A helical minibinder for a DUF2267 protein from Hydrocarboniphaga

Our target is a DUF2267 domain-containing protein from Hydrocarboniphaga: MPTLSDILLVEHQREALTQACATTVERHLNGLRSLRGLALKAGLGMFKTAVPDAIPRVVRKLLPDFAVALEPLHQQFLQSGDRDFSLFLRKNSAPATAALIGVLDHRVGASSNETVKMAYSKLRGSINDEMAAVLPELAKTISGYMS

We start from this 63-residue minibinder: NEEEEELKEIIRAIKIFAVVAQIAFEDDDNPDDKKMVQKAIAFAAVLIKKIKKELEKKKKKKQ

A model of the two together, with the target as the first chain:
């Protein structure tokens, strides 16, 4: 059976998946407090002008690690009889979120940059909350590439 | 008070992205990637400072 990485990261769709996930993240941020999100939309717009393609580049860099981290849940999905991986991830959102934050935990643990370590320690809870919040939409995006 | 929460949410999102970008590219020696991360950090700092000033203005008006 192919791994989740084998399925999602085939060369001919890898960039399309990257852009789709980046769009999902951007849509999530734009939709926060949609009626009261005008300041966020303006700030995101200024950010995208100053640092074009930053979100897709971050997604492209991390997507392989996330696919590997989700493989245990992919194996559970294959054994479960469920037919929709996005629904499986939403049913198992706590361990799915834990897998994603674990990628960042590992990278930070390997870093010698004390400034990054300190910033991460202060923000980890918030990052976890945002990963949990975006996960349902991200799961839908990923499932579209699983055929 | 809901506008105040919106500004806090924006600061949180900006901080999260800056940290995640740093973590994602920590092992990356590509100069273009390093430049992108440094720009993201610098812009995040400027934007957060502006938003915090706006948040302080709102607190003072409510007093």

The site is largely helical. Target residues F47, V58, Y120 and I127 offer nonpolar surface, while R57, K61 and R107 supply positive charge. The binder meets them with two helices and the connecting loop. Every structure and effect that follows is a model's prediction, plausible but untested by experiment.

Round 1 makes the binder substitutions A13L and E26I. A13, in the first helix, has no steady contact; E26, in the loop, hydrogen-bonds to target S111. Computed binding goes up, and this becomes the running best. L13 reaches target E130, while I26 gives up the hydrogen bond and lies against target S111 and V116. Added nonpolar contact probably helps, though we cannot divide the credit.

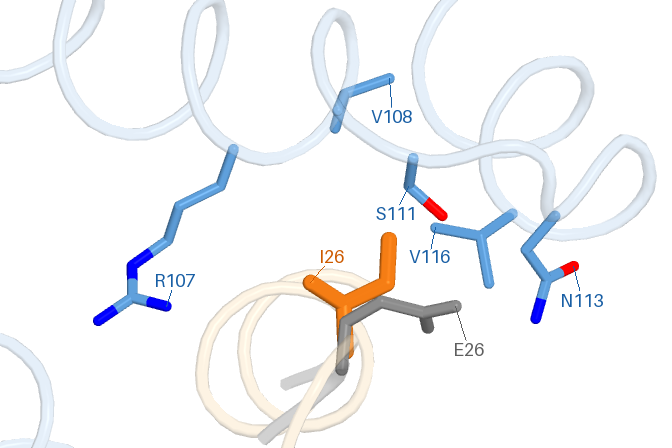
E26I, with the old side chain gray and the new one orange, beside target S111, N113 and V116 in blue. Only one of the repeated predictions is pictured each time, with dashes for its possible hydrogen bonds; only those that persist from model to model count as bonds in the text.

Round 2 tries I10F and, in the second helix, F43Y. I10 touches target A39 and L40; F43 touches target M46, F47 and A50. Computed binding holds about level, so neither is kept. F10 shifts to target L32 and L44, and Y43 loses target M46. The contacts seem rearranged without net benefit.

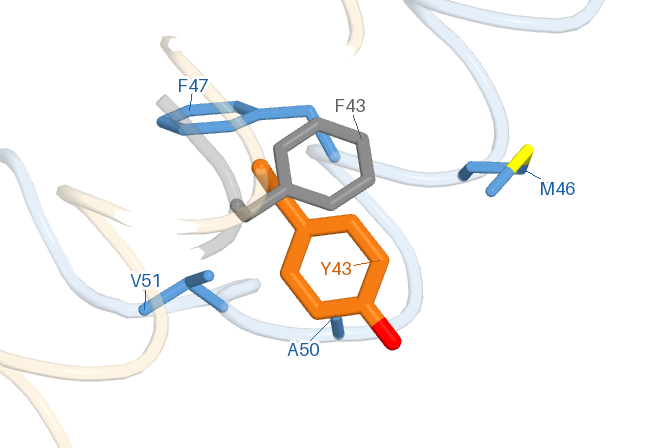
F43Y beside target M46, F47, A50 and V51.

Round 3 pairs V20I with F25E. V20 meets target I127, and F25 rests against target R57, V58 and K61. The pair is predicted to destabilize the complex and is dropped. I20 keeps its partner, but E25 loses the ring's contacts and only grazes target R107. Lost packing is a plausible cause, and the glutamate forms no salt bridge despite the positive neighborhood.

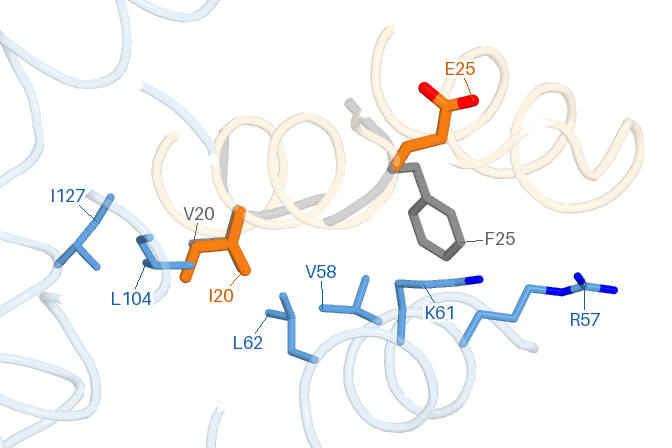
V20I and F25E with target R57, V58, K61 and I127.

Round 4 brings E9K and V19L. E9 sits near the like charge of target E130; V19 contacts target Y120 and L123. The design is comparable by the score and is not kept. K9 brushes target L32 and E130, and L19 adds target A119. Binder R12, however, loses its salt bridge to target E130, which may offset any relief from repulsion.

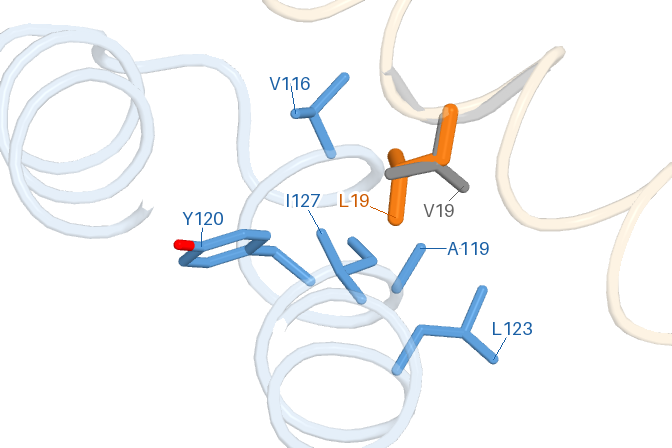
V19L among target A119, Y120 and L123.

Round 5 combines I10Q with A40V. I10 lies against target A39 and L40, and A40 against target F47. The result is superior by the score, and both join the running best. Q10 only skims target A39, G43 and L44, as V40 does target V51 and A54, so their contacts do not explain the gain. It may be indirect: binder I26 now reaches target N113, binder D27 hydrogen-bonds to target S111, and binder L47 meets target F47.

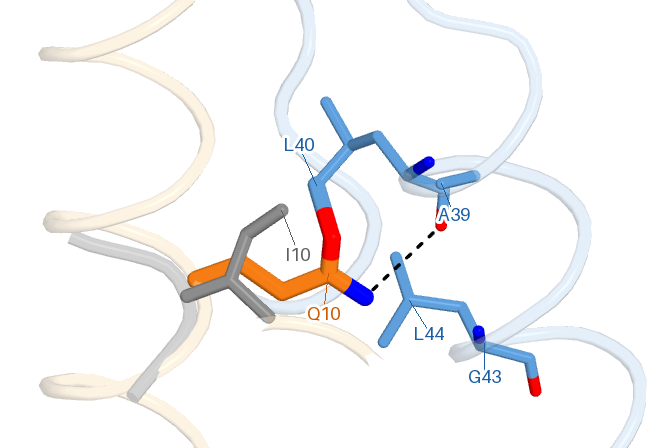
I10Q beside target A39, L40, G43 and L44.

Round 6 puts V19L and F43Y together. V19 now touches target A119, Y120 and L123, while F43 covers target M46, F47 and A50. Predicted stability is much the same, and the running best stands. Leucine finds the same partners as valine, and tyrosine again loses target M46. Neither larger side chain appears to add anything useful.

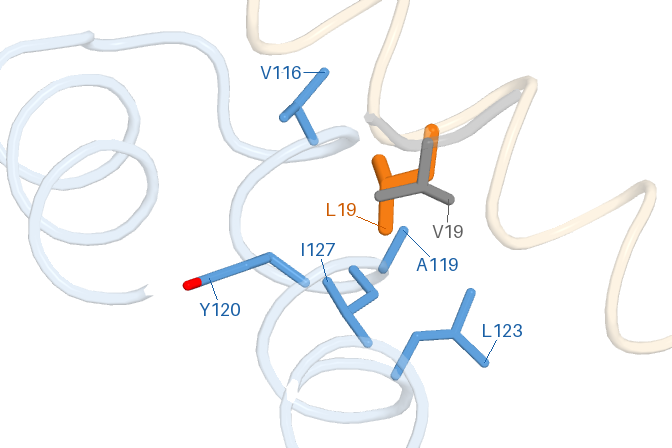
V19L with target V116, A119, Y120, L123 and I127.

Round 7 tests D27E and E54K. In the loop, D27 hydrogen-bonds to target S111; E54, in the second helix, has no steady partner. Computed binding hardly moves, and we keep neither. E27 preserves the hydrogen bond, suggesting that either acid can serve, while K54 also makes no lasting contact.

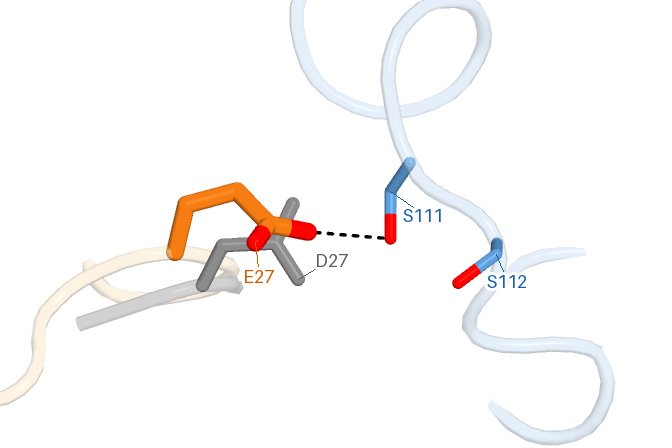
D27E next to target S111 and S112.

Round 8 makes Q10V and F25I. Q10 lightly contacts target A39, G43 and L44; F25 lies on target R57, V58 and K61. The design is on a par by the score and is set aside. V10 settles against target A39 and L40, while I25 only brushes target K61. A gain at one position could be masking a loss at the other.

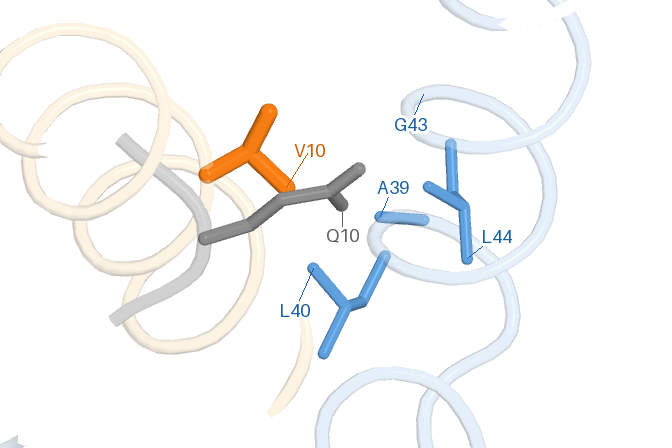
Q10V near target A39, L40, G43 and L44.

Round 9 introduces E9N and L47A. E9 is close to target E130, and binder L47 touches target F47. Predicted stability is about unchanged, so neither carries forward. Neither new residue holds a steady contact. Perhaps reduced repulsion balances lost packing, or perhaps both matter little.

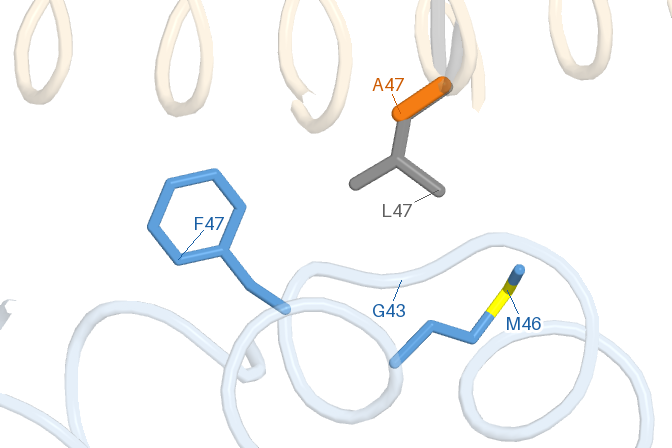
Binder L47A opposite target G43, M46 and F47.

Round 10 couples D33N with F43Y. D33, in the second helix, forms a salt bridge with target R57; F43 meets target M46, F47 and A50. Computed binding stays roughly level, and the running best remains. N33 hydrogen-bonds to the same arginine, which may stand in for the salt bridge. Y43 once more loses target M46.

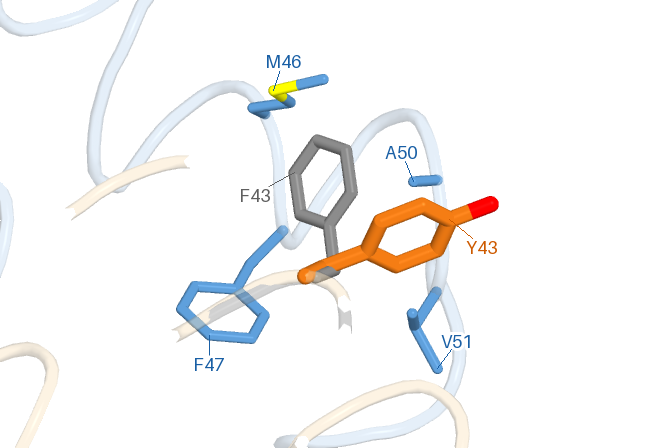
F43Y with target M46, F47 and A50.

Round 11 takes F43Y with L47F. Both original residues touch target F47, and F43 also reaches target M46 and A50. The variant is comparable by the score and is not adopted. Y43 trades target M46 for V51, while the new phenylalanine covers target M46 and F47. The rings seem mostly to share out the same surface.

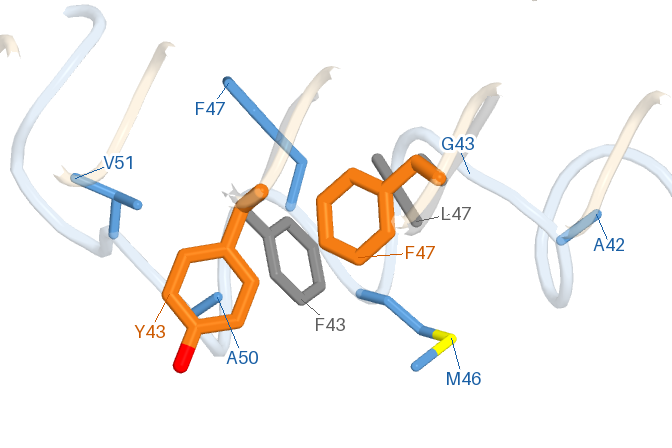
Binder F43Y and L47F against target M46, F47, A50 and V51.

Round 12 tries A24D and K39F. A24 nestles against target K61 and L62, with a backbone hydrogen bond to target R107; K39 touches target V51. Computed binding goes down, and both are discarded. F39 keeps its partner, and D24 even adds contact with target V58 and a salt bridge to target R107. But binder F17 loses target F47, and the loop loses its contact with target N113 and hydrogen bond to target S111. A larger, charged residue at 24 may disturb the surrounding fit.

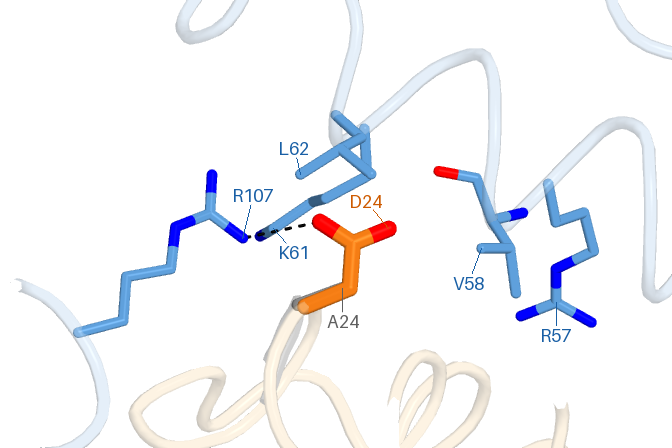
A24D among target V58, K61, L62 and R107.

Round 13 makes E6D and L13D. E6 skims target R33 and S34; L13 lies against target L29 and E130. The design is inferior by the score and is dropped. D6 remains peripheral, brushing target S34 and R36. D13 loses the leucine's packing and puts a negative charge beside target E130, which seems the likelier cause.

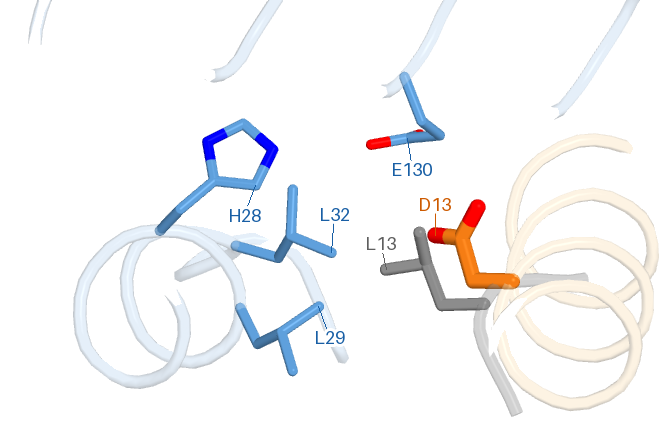
L13D near target H28, L29, L32 and E130.

Round 14 pairs E6S with Q10L. Both old residues make light contact, E6 with target R33 and S34, and Q10 with target A39, G43 and L44. Computed binding is essentially unchanged, and neither is retained. S6 hydrogen-bonds to the backbone of target R36, and L10 meets target L40 and G43. Losses elsewhere, at target F47, S111 and N113, may cancel these gains.

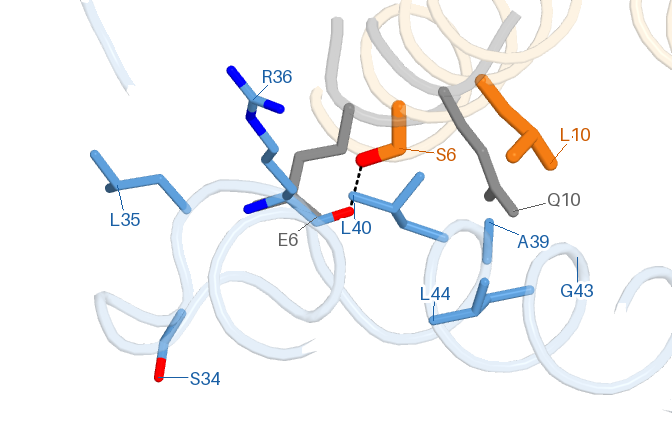
Q10L and E6S with target S34, R36, L40 and G43.

Round 15 tests L47F and K50L in the second helix. Binder L47 touches target F47, while K50 has no steady contact. Predicted stability stays similar, and the running best is unchanged. The new ring moves to target L40 and G43, apparently exchanging one patch for another, and L50 finds no lasting partner.

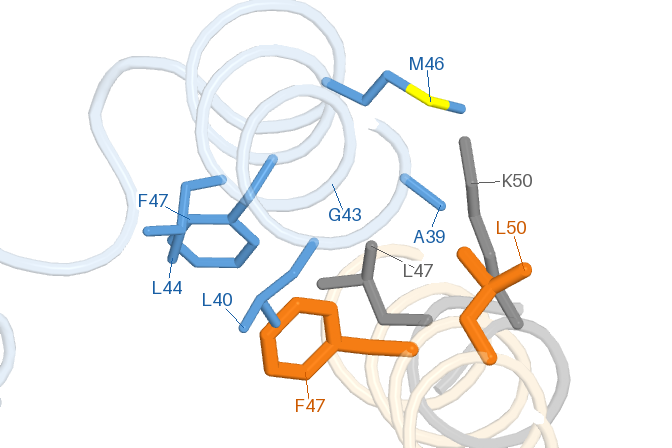
Binder L47F and K50L with target L40, G43 and F47.

Round 16 brings Q22L and F25W. Q22 grazes target V116, and F25 rests on target R57, V58 and K61. The substitutions are predicted to destabilize the complex and are not kept. L22 sits more fully against target V116, W25 keeps the phenylalanine's partners, and binder I26 loses target N113. That loss also occurs in neutral rounds, so the contacts leave this result unexplained.

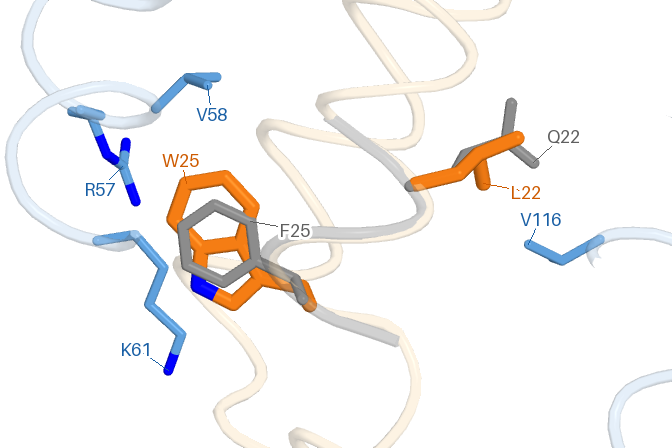
F25W and Q22L with target R57, V58, K61 and V116.

The best design overall comes from round 5 and carries I10Q, A13L, E26I and A40V. It is superior to the start by the score, and its interface is confidently predicted.

Its sequence is: NEEEEELKEQIRLIKIFAVVAQIAFIDDDNPDDKKMVQKVIAFAAVLIKKIKKELEKKKKKKQ

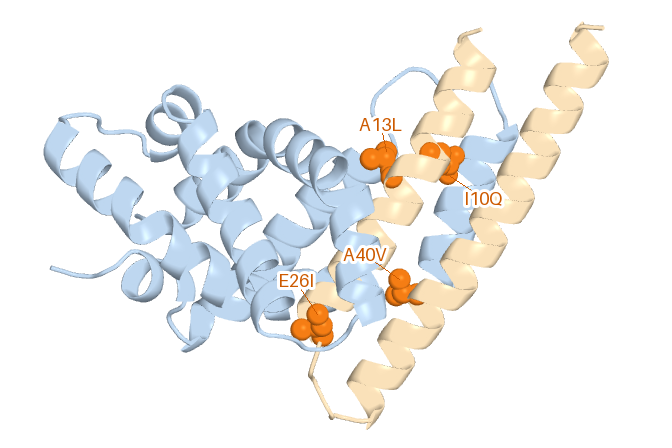
The final complex, with the target pale blue, the binder pale orange and side chains that differ from the start as orange spheres.

So what does this target want? The predictions favor a nonpolar face on the first helix. Binder L13 meets target L29 and E130, binder F17 lies among target F47, I55 and V58, and binder I16, V19, V20 and I23 cover the surface around target Y120, L123 and I127. Positions 16, 17 and 23 are never varied, so their importance is inferred from structure alone. Around the loop, the favored binder has a small A24, phenylalanine at 25, a nonpolar I26 and a hydrogen-bonding side chain at 27. Binder D28 and D33 pair with target K61 and R57, respectively, and an aromatic ring at binder position 43 covers target F47 and A50.

Binder positions 9, 10 and 47 appear tolerant. Bearing in mind that substitutions come in pairs, the predictions argue against acids at 13, 24 and 25, and against combining leucine at 22 with tryptophan at 25. They favor preserving the close nonpolar fit over adding bulk or placing a charge simply because an opposite one lies nearby.